# Redesigning an antibody Fv against a halobacterial output domain-containing protein

The target is a halobacterial output domain-containing protein: MSDNDIVGEVIEAIAQSDNMDASEVDFILADYIDPVVLEKLENMDDGIWEFTFRVSDHQVRLTHGGTIFIDGMKYKACSGKQK

The starting Fv, with VH and VL each numbered sequentially: VH: QVQLVQSGAEVKKPGSSVKVSCKASGGTLSDYYLHWVRQAPGQGLEWMGGIIAAVGITDYNQRFKGRVTITADESTSTAYMELSSLRSEDTAVYYCARGAIRDSSGEIRDYWGQGTLVTVSS VL: DIVMTQTPLSLSVTPGQPASISCRSSQSLSKKYFGNLLHWYLQKPGQSPQLLIYFVSNRFSGVPDRFSGSGSGTDFTLKISRVEAEDVGVYYCMQAVQSPYTFGQGTKLEIK

Here is the predicted structure of the unmutated complex.
Amino acid sequence: MSDNDIVGEVIEAIAQSDNMDASEVDFILADYIDPVVLEKLENMDDGIWEFTFRVSDHQVRLTHGGTIFIDGMKYKACSGKQK
Amino acid sequence: QVQLVQSGAEVKKPGSSVKVSCKASGGTLSDYYLHWVRQAPGQGLEWMGGIIAAVGITDYNQRFKGRVTITADESTSTAYMELSSLRSEDTAVYYCARGAIRDSSGEIRDYWGQGTLVTVSS
Amino acid sequence: DIVMTQTPLSLSVTPGQPASISCRSSQSLSKKYFGNLLHWYLQKPGQSPQLLIYFVSNRFSGVPDRFSGSGSGTDFTLKISRVEAEDVGVYYCMQAVQSPYTFGQGTKLEIK
Repeated sequence: MSDNDIVGEVIEAIAQSDNMDASEVDFILADYIDPVVLEKLENMDDGIWEFTFRVSDHQVRLTHGGTIFIDGMKYKACSGKQK
Repeated sequence: QVQLVQSGAEVKKPGSSVKVSCKASGGTLSDYYLHWVRQAPGQGLEWMGGIIAAVGITDYNQRFKGRVTITADESTSTAYMELSSLRSEDTAVYYCARGAIRDSSGEIRDYWGQGTLVTVSS
Repeated sequence: DIVMTQTPLSLSVTPGQPASISCRSSQSLSKKYFGNLLHWYLQKPGQSPQLLIYFVSNRFSGVPDRFSGSGSGTDFTLKISRVEAEDVGVYYCMQAVQSPYTFGQGTKLEIK
């Protein structure tokens, strides 16, 4: 098991919003967000912030503390999502 | 359509500073990575730095760190690049640009400002 | 910093003949989940740079199919199957893998 970074978490959240496995997504993340941006957000230490971008037909909102919203819905990365 | 509209040409003396503006017309800067790129006469392109206005993140090419300050005003959708302690070799065209990203129509978009000539002469 | 090296730096081509431009990076441009983050720009005389090819091989909107890109890792190539007069300008490769973003030196294309 590897720990997911912010990139993996975003892909997983979108996939689950579409009722897909992360390996089945049909988008290329690079079309929508610069990897340097995600890296910088992941390394922010403090503050209250949010950042919004599009992937495919979804709106992704990232917040401080690592919460991900897909189309306004809080994404829950817990044991139930792998059924 | 978004257009990036830059401030006009400037003539500066060595040792002074210049502040170039870049306004996003027909859109916003908030959630986009805006870049500054310069080009000396007859030379290639050189990335100077960038900003993500919504979160206040800046990044600078180490070559320019200490002389370059990049800021943004979200209320006016305008970014600024200030270069201090100007030298004659800073004579260049300065561009702002927003990198290649798919928009809501599904098309990849790439936006560059028209460029701002800064001439540094004694 | 990732150093981007273009060859040749200057190219004079008879109209209708092919042209090929090489771009080599000092480090791999492949990034997990993103692919190869290599773009090609064309700067026509007196204009701002314009995106030509994104992510190695994808033609930007309006770019004729005589332009193609290929490569992976550290070696990339831009090809023009039949050069036309409107293709005159300076071609730049650029990496978007990591900061600072870096460009090749440019390849000036002229018509013979």

Every structure and every effect on binding described here comes from computation, not experiment.

## Round 1: VH aspartate 103 to serine, VL phenylalanine 34 to leucine

With these two substitutions, the predicted complex is less stable than that of the starting design, which remains our reference.

VL Phe34 originally rests against target Val7, Leu29, Ala30 and Pro35, while VH Asp103 only grazes target Arg54. Leucine may fill that hydrophobic patch less well than an aromatic ring. However, the variant cannot be placed reliably on the target, and the two effects cannot be separated.

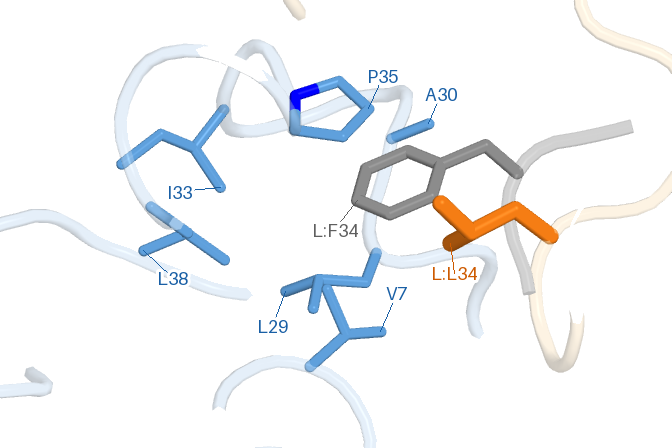
VL phenylalanine 34 (gray) to leucine (orange), with target Val7, Leu29, Ala30, Ile33, Pro35 and Leu38 in blue. Only one of the repeated predictions is pictured each time, with dashes for its possible hydrogen bonds; the text counts only contacts that most of the models share.

## Round 2: VH isoleucine 52 to serine

When serine takes this position, binding should weaken sharply, so the reference stays.

VH Ile52 lies against target Val37 and Phe51. The serine variant yields no trustworthy pose, but a small polar side chain probably leaves these greasy residues poorly covered.

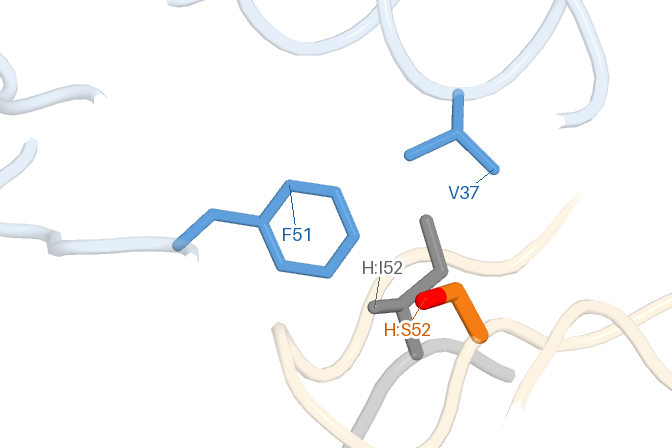
VH isoleucine 52 to serine, beside target Val37 and Phe51.

## Round 3: VL phenylalanine 55 to valine

This substitution is predicted to leave stability about unchanged, and it is not kept.

The phenylalanine contacts target Ala30 and Asp31, whereas valine hardly reaches Ala30. Elsewhere, VH Ile101 loses target Ile33, and VL Lys31 gains a salt bridge to target Glu39. The gain may offset the losses, or the ring may contribute little.

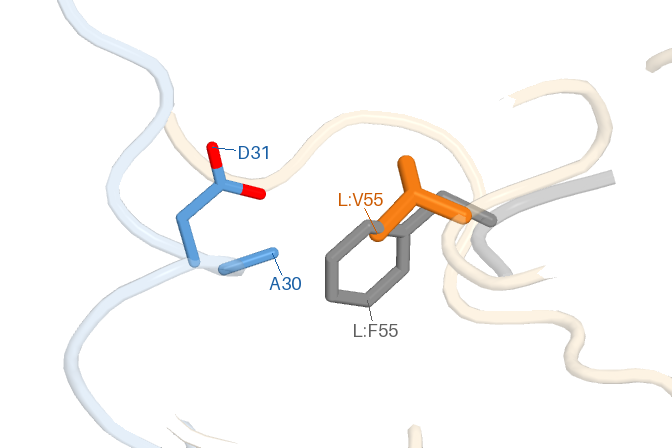
VL phenylalanine 55 to valine, beside target Ala30 and Asp31.

## Round 4: VH isoleucine 52 to leucine, VL tyrosine 101 to proline

Carrying both substitutions, the modelled complex appears about as stable as the reference, and neither is adopted.

Leucine keeps target Phe51 but lets go of Val37. Proline gives up the tyrosine's hydrogen bond to target Asp34 and its packing against Val36. VH Asp31 also slips off target Phe51. New contacts, from VH Ala54 to target Phe51 and from VH Ile101 to target Asp31, may compensate.

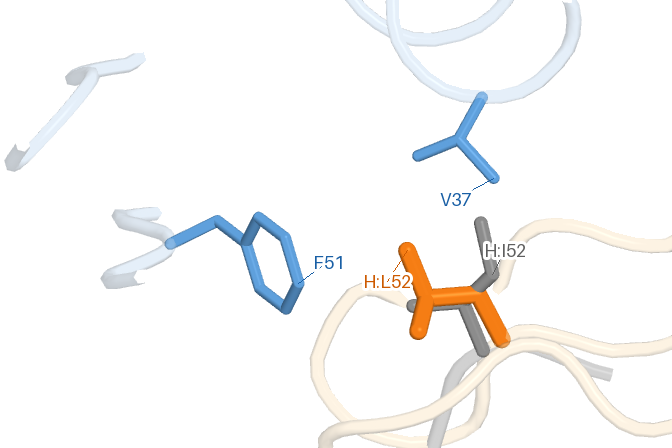
VH isoleucine 52 to leucine, beside target Val37 and Phe51.

## Round 5: VL glutamine 98 to isoleucine

With isoleucine here, binding should hold roughly steady, and the reference stands.

The glutamine only brushes target Val36, and isoleucine finds no lasting partner, as might be expected at the rim of an interface. VH Asp31 again loses its packing against target Phe51, at no evident cost.

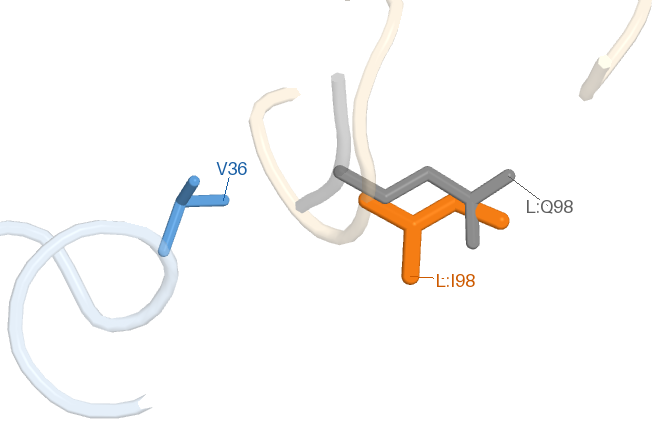
VL glutamine 98 to isoleucine, near target Val36.

## Round 6: VH isoleucine 57 to leucine, VL alanine 96 to valine

Together, these substitutions are predicted to stabilize the complex, and the variant becomes the reference.

VH Leu57 keeps target Lys40 and Leu41 but drops Met44. VL Ala96 skims target Asp34 and Pro35, and valine skims only Pro35. Elsewhere, VL Lys31 forms a salt bridge to target Glu39, while VH Asp31 loosens from target Phe51. That bridge also appears in round 3 without a net benefit, so the contacts do not clearly explain the gain, and neither substitution can be credited alone.

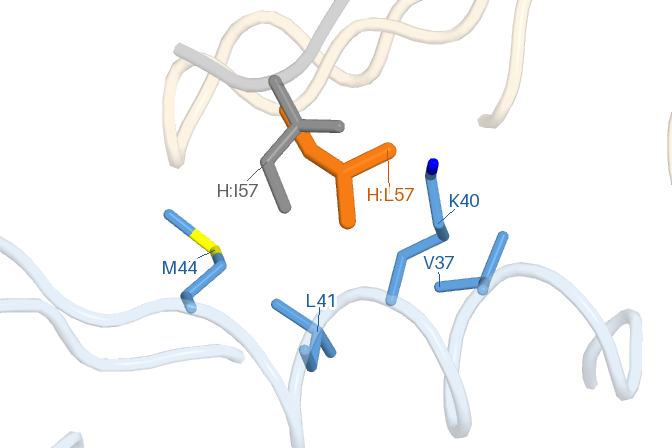
VH isoleucine 57 to leucine, with target Val37, Lys40, Leu41 and Met44.

## Round 7: VH isoleucine 101 to lysine

Carrying this lysine, the modelled complex appears more stable than the reference, and the substitution goes forward.

The isoleucine packs against target Tyr32 and Ile33. Lysine keeps both, adds packing and a salt bridge with target Asp34, and hydrogen-bonds to the backbone of target Ala30. Its long hydrocarbon stem likely stands in for isoleucine while its charged tip satisfies the polar groups beyond. Nearby, VL Phe34 gains target Ile33, and VH Tyr33 loses target Asp34.

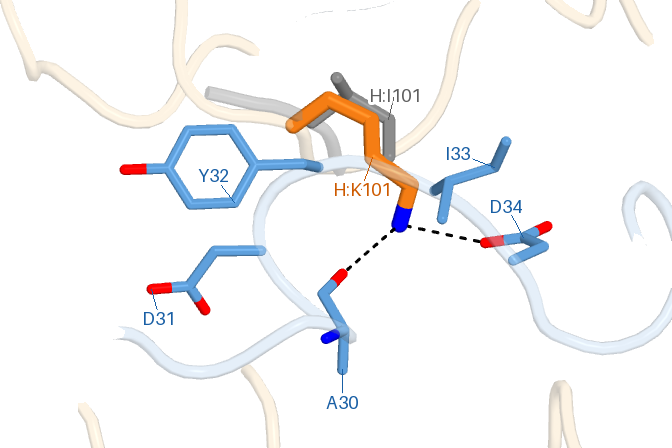
VH isoleucine 101 to lysine, with target Ala30, Asp31, Tyr32, Ile33 and Asp34.

## Round 8: VH tyrosine 33 to leucine, VH isoleucine 108 to arginine

When both are applied, the hold on the target is expected to weaken, so the pair is dropped.

Leucine retains the tyrosine's contact with target Val37. Arginine trades the isoleucine's packing against target Asp31 for a salt bridge. VH Arg102 already pairs with that aspartate, so a second positive charge may add little, though losing the aromatic ring could equally be responsible.

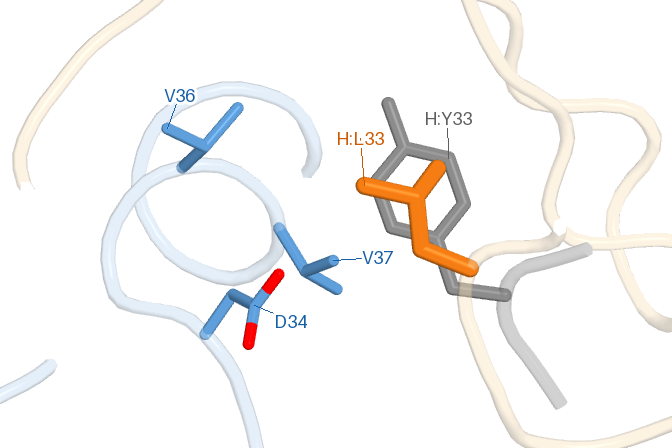
VH tyrosine 33 to leucine, near target Asp34, Val36 and Val37.

## Round 9: VH isoleucine 52 to valine, VH alanine 54 to serine

The computed outcome is a complex of much the same stability, leaving the reference in place.

Valine reaches target Val37 and Phe51 just as isoleucine does. VH Ala54 has no steady contact, and serine merely grazes target Phe51. VH Tyr33 regains target Asp34 without apparent benefit.

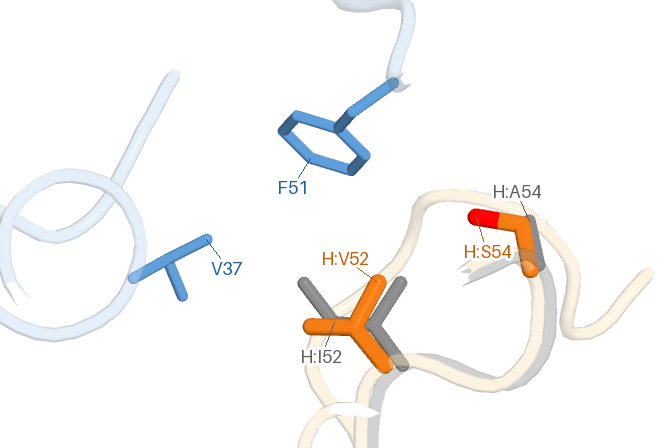
VH isoleucine 52 to valine and VH alanine 54 to serine, with target Val37 and Phe51.

## Round 10: VH aspartate 31 to asparagine

With asparagine here, the predicted complex is about as stable as the reference, which is retained.

The aspartate's light touch on target Phe51 and Thr52 becomes firmer packing, while VL Tyr33 loses target Gly8. A neutral amide may sit more easily beside a phenyl ring, but no net advantage emerges.

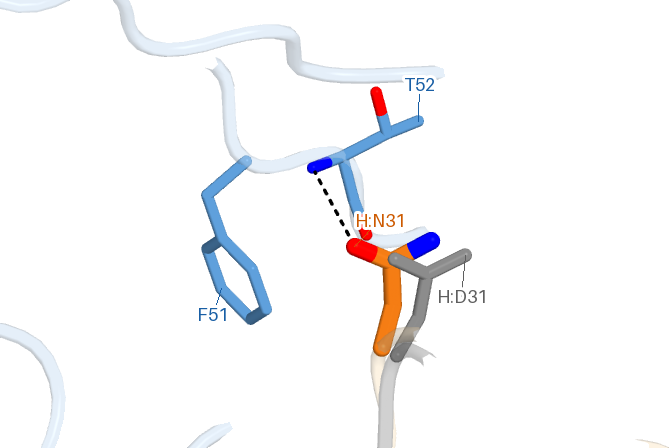
VH aspartate 31 to asparagine, beside target Phe51 and Thr52.

## Round 11: VH isoleucine 52 to valine

When valine is introduced alone, binding should persist much as before, and it is not carried forward.

Contacts with target Val37 and Phe51 survive, and VH Tyr33 again picks up target Asp34. Set against serine in round 2, this suggests that hydrophobic character matters more here than exact size.

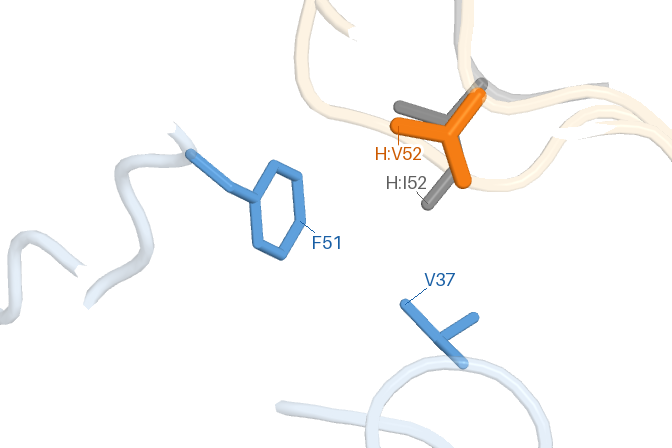
VH isoleucine 52 to valine, beside target Val37 and Phe51.

## Round 12: VL tyrosine 101 to valine

This substitution is predicted to destabilize the complex, so tyrosine stays.

Valine loses both the hydrogen bond to target Asp34 and the packing against Val36. Other contacts appear, evidently without making up the difference: VH Asp31 with target Phe51, VH Leu57 with target Met44, and VL Val96 with target Asp34. Proline loses the same contacts in round 4 without a net penalty, so the tyrosine's value may depend on the surrounding sequence or on what replaces it.

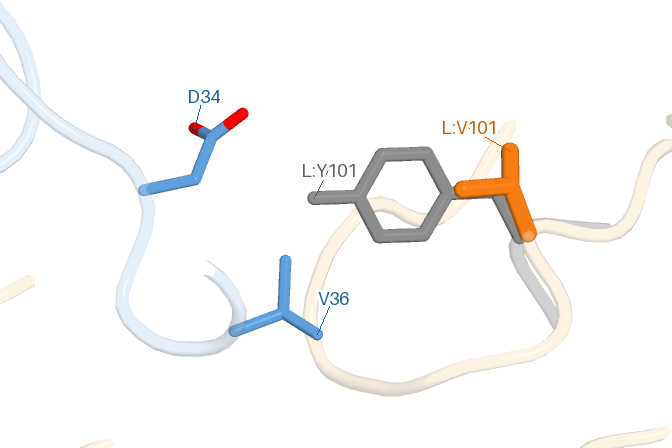
VL tyrosine 101 to valine, with target Asp34 and Val36.

## Round 13: VH aspartate 31 to asparagine, VH isoleucine 52 to valine

Carrying the two together, the modelled complex appears about as stable as the reference, and neither is kept.

Asparagine again settles against target Phe51 and Thr52, now with a hydrogen bond to the Thr52 backbone. Valine preserves the isoleucine's contacts, and VH Tyr33 regains target Asp34. The extra hydrogen bond may simply replace one made with water.

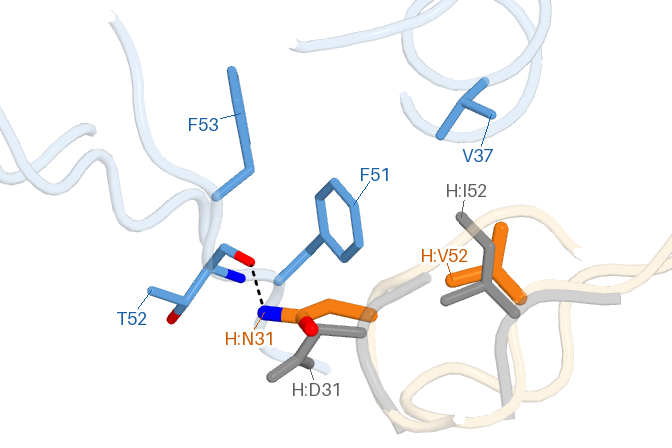
VH isoleucine 52 to valine and VH aspartate 31 to asparagine, with target Val37, Phe51, Thr52 and Phe53.

## Round 14: VH threonine 58 to isoleucine, VH serine 105 to aspartate

With both applied, binding is expected to stay about level, and the reference is unchanged.

The threonine's glancing contact with target Lys40 disappears, and VH position 105 has no steady partner before or after. Both seem peripheral. VH Lys101 loses its packing against target Asp34 but keeps the salt bridge.

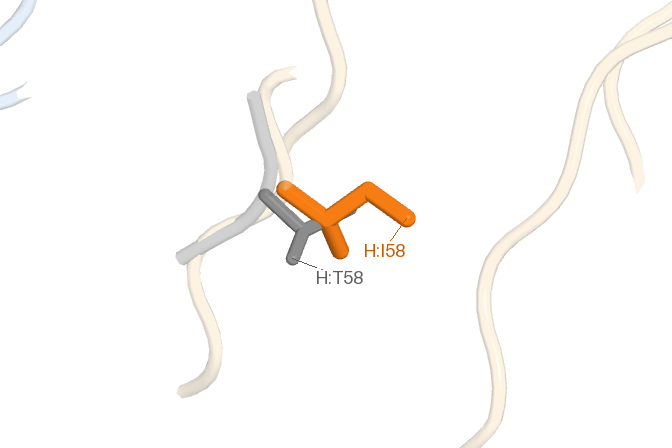
VH threonine 58 to isoleucine, with no target residue close enough to show.

## Round 15: VH tyrosine 32 to aspartate

The computed outcome is essentially unchanged stability, and the substitution is set aside.

The tyrosine makes no lasting contact, and aspartate only brushes the target's own Tyr32, which probably explains why so drastic a change is tolerated. Next door, VH Asp31 gains packing against target Phe51.

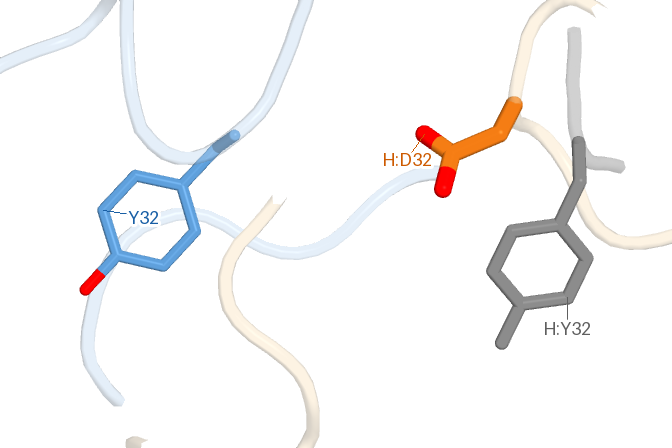
VH tyrosine 32 to aspartate, near target Tyr32.

## The final design

The best design is the reference from round 7, which is predicted to bind far better than the start. It carries VH isoleucine 57 to leucine, VH isoleucine 101 to lysine and VL alanine 96 to valine.

Its sequence is: VH: QVQLVQSGAEVKKPGSSVKVSCKASGGTLSDYYLHWVRQAPGQGLEWMGGIIAAVGLTDYNQRFKGRVTITADESTSTAYMELSSLRSEDTAVYYCARGAKRDSSGEIRDYWGQGTLVTVSS VL: DIVMTQTPLSLSVTPGQPASISCRSSQSLSKKYFGNLLHWYLQKPGQSPQLLIYFVSNRFSGVPDRFSGSGSGTDFTLKISRVEAEDVGVYYCMQVVQSPYTFGQGTKLEIK

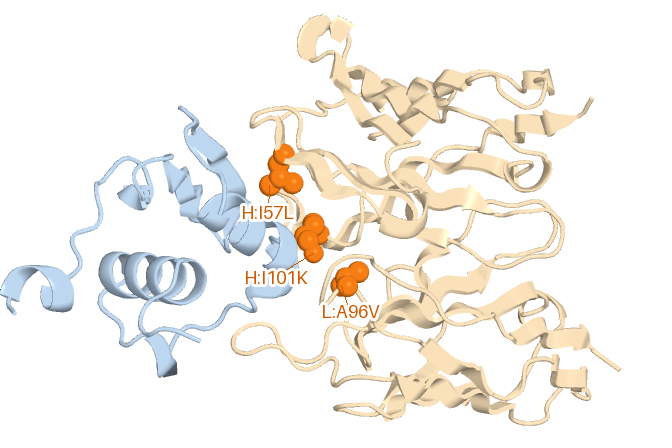
The final complex, with the target in pale blue, the Fv in pale orange and the substituted side chains as orange spheres.

## What this target wants from a binder

The predictions favor positive charges placed to meet the target's acidic residues. The clearest case is VH Lys101, which reaches target Asp34 while preserving the packing against Tyr32 and Ile33. VH Arg102 pairs with target Asp31, VL Lys31 with target Glu39, and, with charges reversed, VH Asp59 with target Lys40, although these three positions go untested.

Around those charges, the models favor hydrophobic cover. VH position 52 suits isoleucine or valine against target Val37 and Phe51. VH Leu57 lies against target Lys40 and Leu41, with its benefit seen only alongside VL Val96. VL Tyr101 is worth keeping for target Asp34 and Val36, and so, probably, is VL Phe34 for the patch around target Val7, Leu29 and Pro35.

The predictions argue against serine at VH 52 above all, and against valine at VL 101. They also disfavor VL Leu34 combined with VH Ser103, and VH Leu33 combined with VH Arg108. Substitutions at the rim mostly change little, even when they add a contact.